Editing a minibinder against a histidine triad protein

The target is the histidine triad (HIT) protein of Marinomonas mediterranea: MFELDERLANDSVLVGHLSLCELRVINDAQFPWFILVPTRAGISEIYQLTEEDRASLMAESCLLAEAMHDSFSADKLNIAAIGNKVSQLHLHHVARFESDACWPEPIWGKLPSIPYEESELANILQKIRTLLESHLRVTEASGELYY

The starting design is a 94-residue minibinder: SEEEERRFEELLARLELLRREQKRLRREMRAVAKAAGVPPPASSDPDIYSSRLAAAYEESGGDGDLRSKSEAVRELRGKAIEVSAELREVRARL

The two are predicted to dock like this:
Amino acid sequence: MFELDERLANDSVLVGHLSLCELRVINDAQFPWFILVPTRAGISEIYQLTEEDRASLMAESCLLAEAMHDSFSADKLNIAAIGNKVSQLHLHHVARFESDACWPEPIWGKLPSIPYEESELANILQKIRTLLESHLRVTEASGELYY
Amino acid sequence: SEEEERRFEELLARLELLRREQKRLRREMRAVAKAAGVPPPASSDPDIYSSRLAAAYEESGGDGDLRSKSEAVRELRGKAIEVSAELREVRARL
């Protein structure tokens, strides 16, 4: 049975569900930073997914990347699976700007997080949910608030 | 069709130009603010970032027109979203 790693749940907020992946935003206001978590039990590496699921993951990554560029007009996206602390497969998508706190370095392991203010988090959620509305289901999970 | 493929390439090029202009304006705004000693705002949202940067520059006594540049960045993003939507429609027909 698929179960989201508790550390991922604690460090992020649910955006919604795609066909394969749960889409979440990492609670760090310094970067527009999303993860795709394939809802398959026991998966820690991309190669462990079936061929069909690997194709679905790539399609959903591309869909998210377009929505992120539309929402944020980033100078670059950084897309990576790291997993050294949390082994459950989660594919990072980070919008990067020349003005951000870490440019040109990768962000992993660099800075402590700065949580979103409630209104800024609501804005980011609304932007992404609107652009992905035809693909994304937004549902309550474990008693979280809607919208 | 060859016409739809050409349209796709035109839209892709237009989108790139709109995004490049946004980057140029953001870089210009940062340079002006930095020269005036204004620290970058914390927000990663481009609309909020540009607006806060322009406001801080004015509060520091800056007399450049960063507010109109902030508005231009927001306008370019809106245009890019429209082009991006049309691009997706054309791509779906290919």

The site has an acidic side, where target E66, D70, D75 and E98 face arginines and a lysine on the binder's first and third helices. A binder loop and the second helix meet a nonpolar patch of target A29, F31, P32 and F72, along with target E120 and K127. All structures here are computed rather than measured, as is each verdict on whether an edit strengthens binding, weakens it or leaves it alone. Each trial edits the baseline, the best binder so far.

1. What does R19->E + K23->R + Y49->H do? In the first helix, R19 rests on target H69 and pairs with D70, while K23 lies against target D75 and pairs with E98; Y49, in the second, grazes target S99. The set is expected to hurt badly and is dropped. No reliable pose emerges, but repulsion between the new glutamate and target D70 is a plausible cause.

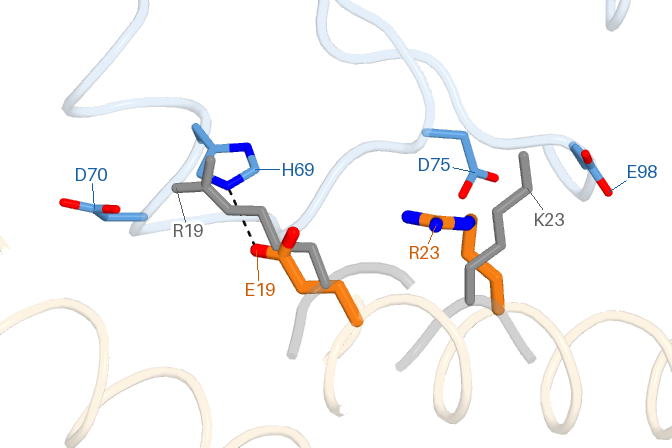
R19->E and K23->R near target H69, D70, D75 and E98, with old side chains gray, new ones orange and target residues blue. In every panel, a dashed line is a polar contact in that particular model; the description keeps to bonds found in a majority of the models.

2. How does Q22->N fare, shortening a first-helix side chain that hydrogen-bonds to target S73? Predicted binding stays about level, and the baseline stands. Asparagine only brushes target S73, while binder D45 gains contact with target I124, so the hydrogen bond may be dispensable.

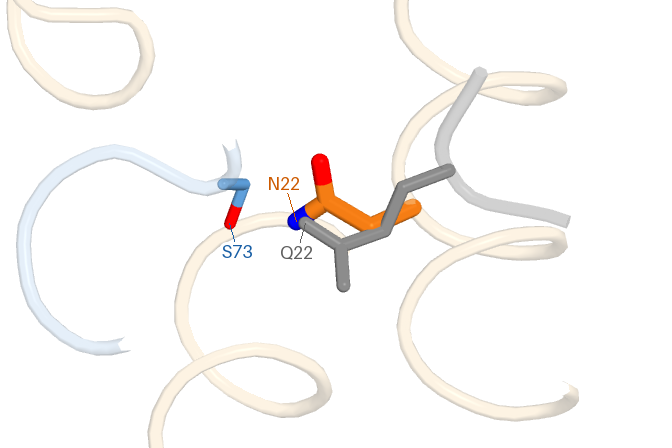
Q22->N beside target S73.

3. What follows from R52->E + R88->Q? R52, in the second helix, forms a salt bridge with target E120; R88, in the third, lies against target E66 and pairs with D70. The edits are expected to hurt and are discarded. The binder cannot be placed with confidence, perhaps because one positive charge is reversed and another removed opposite acidic partners.

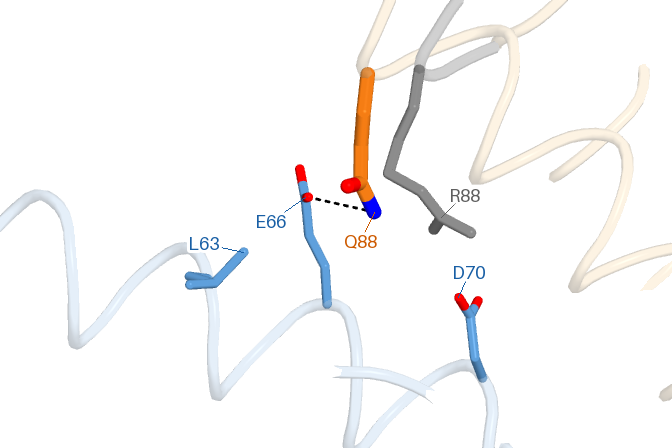
R88->Q with target L63, E66 and D70.

4. What if K23->E reverses the charge beside target D75 and E98? This is expected to hurt, so lysine stays. There is no dependable pose to inspect, though a carboxylate would probably be repelled by both acids.

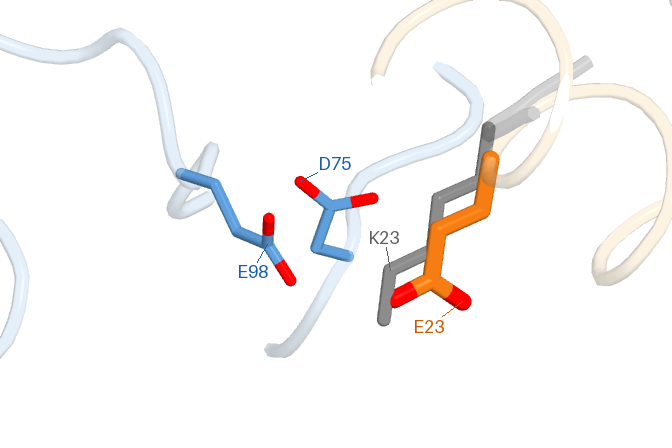
K23->E with target D75 and E98.

5. And K23->R, which replaces the same partner of target E98 with another base? No real change in binding is expected, and the baseline keeps lysine. Arginine forms its salt bridge with target D75 instead, and binder S44 gains a hydrogen bond to target Y116. Either positive side chain appears to suit this acidic spot.

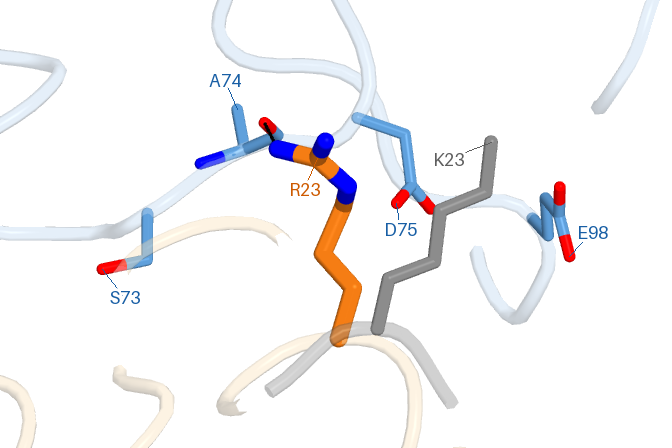
K23->R among target S73, A74, D75 and E98.

6. What comes of R30->A + S44->A + P46->Q? First-helix R30 pairs with target E98 and touches S99. In the loop, S44 hydrogen-bonds to the backbone of target A29 and rests on F31 and P32, while second-helix P46 sits against target F72. Together the edits are expected to help, and they enter the baseline. A30 has no lasting contact, Q46 lies on target F97, and binder R77 gains a hydrogen bond to the backbone of target S71. A44 bonds backbone to backbone with target A29 and nestles among F31, P32 and Y116. A methyl group plausibly suits that nonpolar niche, though no edit can be credited alone.

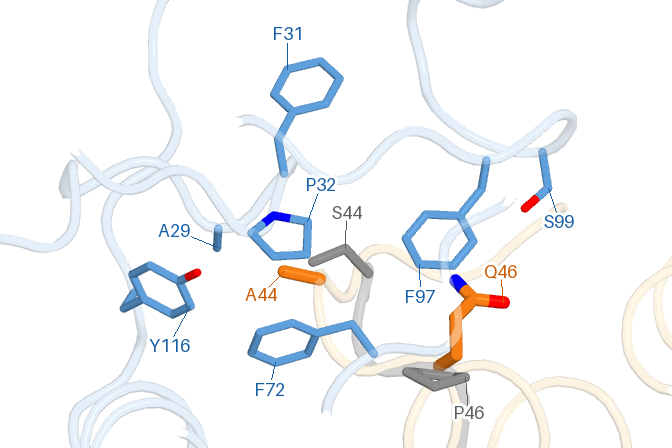
S44->A and P46->Q with target A29, F31, P32, F72, F97 and Y116.

7. How does the design respond to S43->T + A44->H + R91->A? Loop residue S43 hydrogen-bonds to target E120, A44 occupies the niche by target F31 and P32, and third-helix R91 pairs with target E66. The combination is expected to hurt severely and is set aside. With no trustworthy pose, crowding by histidine and the loss of a salt bridge are only possible explanations.

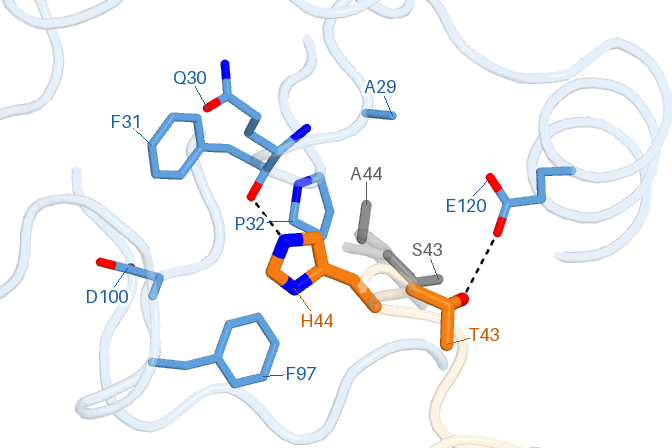
A44->H and S43->T near target A29, F31, P32 and E120.

8. What about R19->K + Y49->G, where R19 engages target H69 and D70, and Y49 skims target S99? These edits are expected to hurt greatly, leaving the baseline as it is. The model settles on no clear pose. Lysine may not reproduce arginine's reach and hydrogen bonding, or glycine may destabilize the second helix.

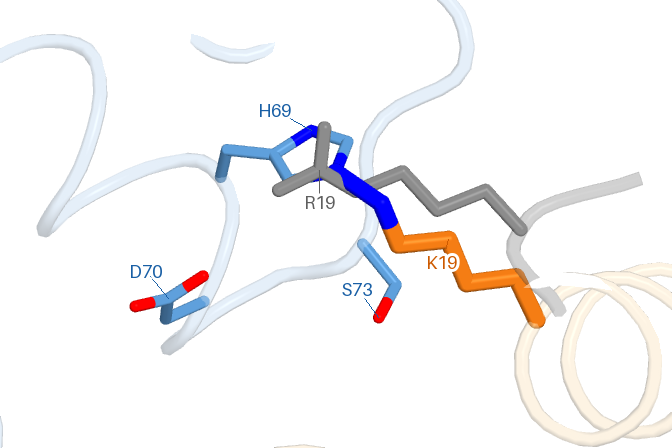
R19->K with target H69, D70 and S73.

9. What is the effect of A42->L, at a loop position that hardly reaches target E120? Leucine is expected to help and is carried forward. It settles against target A29, Q30 and I114. The added burial of nonpolar surface probably outweighs two hydrogen bonds lost in this model, from S43 to target E120 and from R77 to target S71.

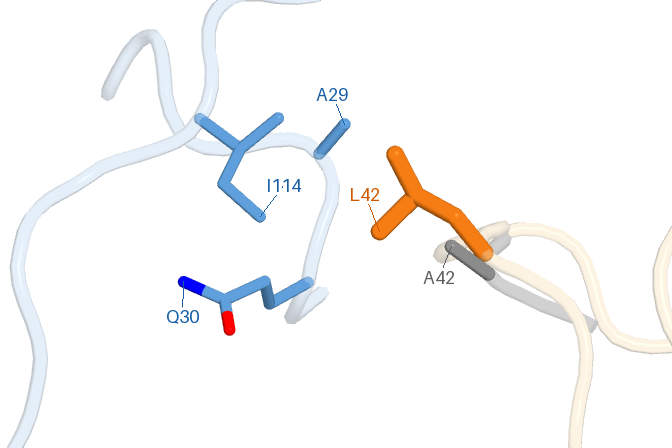
A42->L with target A29, Q30 and I114.

10. Where does Q46->P + S50->N lead? Both sit in the second helix, Q46 against target F97 and S50 without a regular partner. The pair is expected to help and joins the baseline. Proline returns to target F72, while N50 makes no stable contact. Binder R26 now leans on target F97 and binder I48 on target E120, though K23 and D45 lose some packing against target E98 and K127, respectively. Proline may steady the start of the helix, but its share cannot be separated from asparagine's.

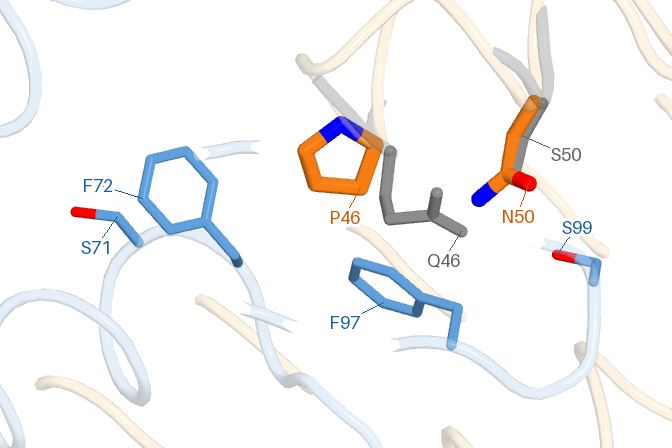
Q46->P and S50->N with target S71, F72, F97 and S99.

11. What happens with R19->E + P39->D + Y49->V? R19 contacts target H69 and D70, loop residue P39 has no persistent partner, and Y49 just reaches target S99. Expected to hurt heavily, the set is dropped. No convincing pose is found. A negative charge facing target D70 is again a suspect, although the other edits could disturb the binder's own shape.

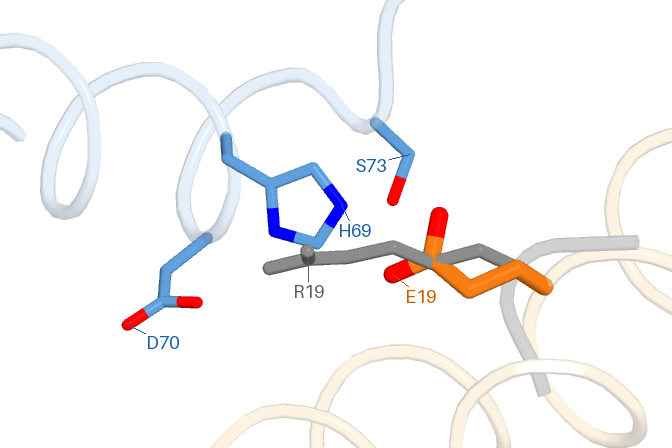
R19->E near target H69, D70 and S73.

12. How does A44->Y + Y49->S turn out, given that A44 fits against target A29, F31, P32 and Y116, and Y49 brushes target S99? It is expected to hurt a great deal and is not kept. Y44 holds no steady contact, and S49 merely grazes target E120. Binder L42 leaves target Q30 and I114, while K23 gains a salt bridge to target D75 and R77 engages target S71. Tyrosine seems too large for the niche, shifting the binder.

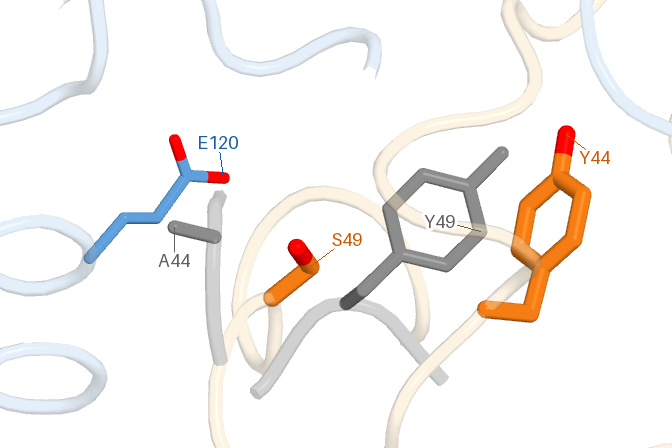
A44->Y and Y49->S with target E120, the old binder laid onto the new pose.

13. What results from K23->G + R26->W + A44->R? K23 meets target D75 and E98; R26 hydrogen-bonds to the backbone of target S73, pairs with D75 and touches F97; A44 fills its niche. The three are expected to hurt sharply, and the baseline holds. G23 scarcely reaches target D75, W26 retains only target F97, and I48 loses target E120. R44 contacts target P32, F97 and S99 but lacks the backbone bond to target A29. Lost salt bridges and a displaced loop may both contribute.

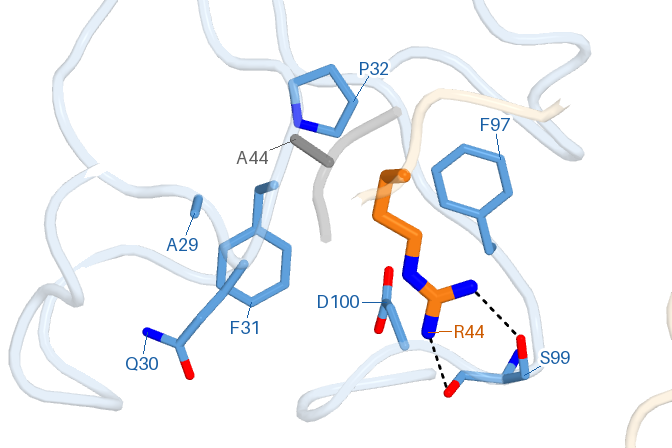
A44->R among target A29, F31, P32, F97 and S99.

14. What does K23->Y do in place of the lysine that touches target D75 and pairs with E98? It is expected to hurt markedly, so lysine remains. Tyrosine lies against both acids and hydrogen-bonds to target E98, but the salt bridge is gone and I48 parts from target E120. Lost charge probably matters, though the contacts do not fully explain so large a drop.

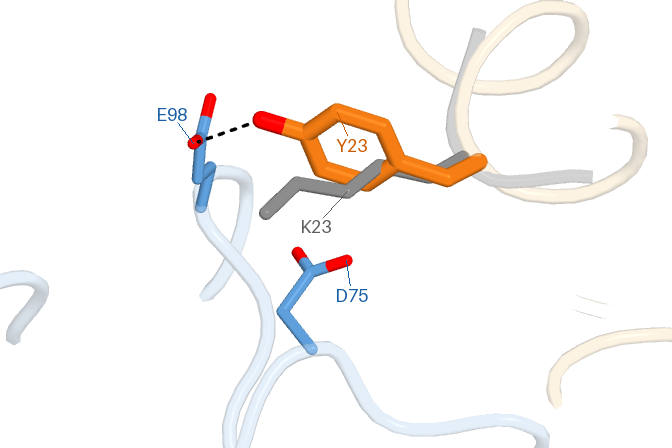
K23->Y beside target D75 and E98.

15. And A44->L, at the position surrounded by target A29, F31, P32 and Y116? Leucine is expected to hurt badly and is rejected. It touches all four but loses the backbone hydrogen bond. L42 also comes away from target A29 and Q30, and R26 from target F97, while R77 gains a bond to the backbone of target D70. Even nonpolar bulk apparently pries the loop away.

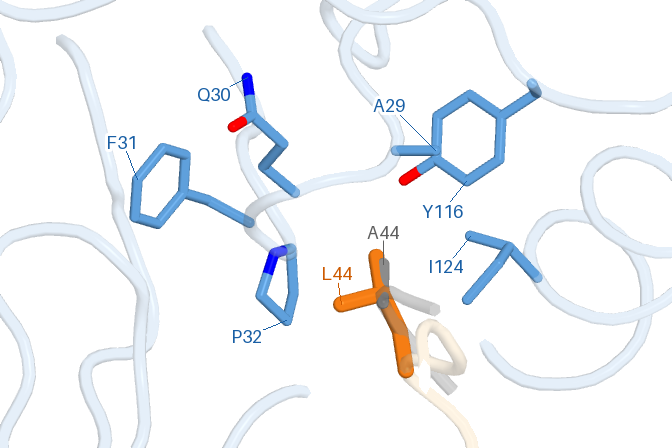
A44->L with target A29, Q30, F31, P32, Y116 and I124.

The best design is that of trial 10, predicted to bind far better than the start. It carries R30->A + A42->L + S44->A + S50->N: SEEEERRFEELLARLELLRREQKRLRREMAAVAKAAGVPPPLSADPDIYNSRLAAAYEESGGDGDLRSKSEAVRELRGKAIEVSAELREVRARL

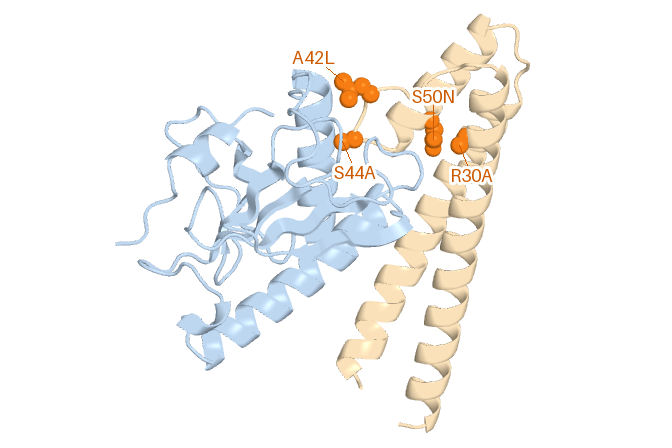
The final complex, with the target pale blue, the binder pale orange and side chains that differ from the start as orange spheres.

The predictions favor positive side chains along the target's acidic surface: R19 and R88 at target D70, R91 at target E66, K23, R26 and R27 around target D75 and E98, and R52 at target E120. Of these, only position 23 is tested alone, and it accepts lysine or arginine but disfavors glutamate and tyrosine.

At the nonpolar patch, they favor leucine at binder position 42 and a small residue, alanine, at 44, which lets the backbone meet target A29. The best design also has proline at 46 against target F72. They argue against bulk at 44 and against acids facing the target's acids. Binder Y49 is safest left in place: it hardly touches the target, yet every set that replaces it is expected to hurt badly, always alongside other suspect edits.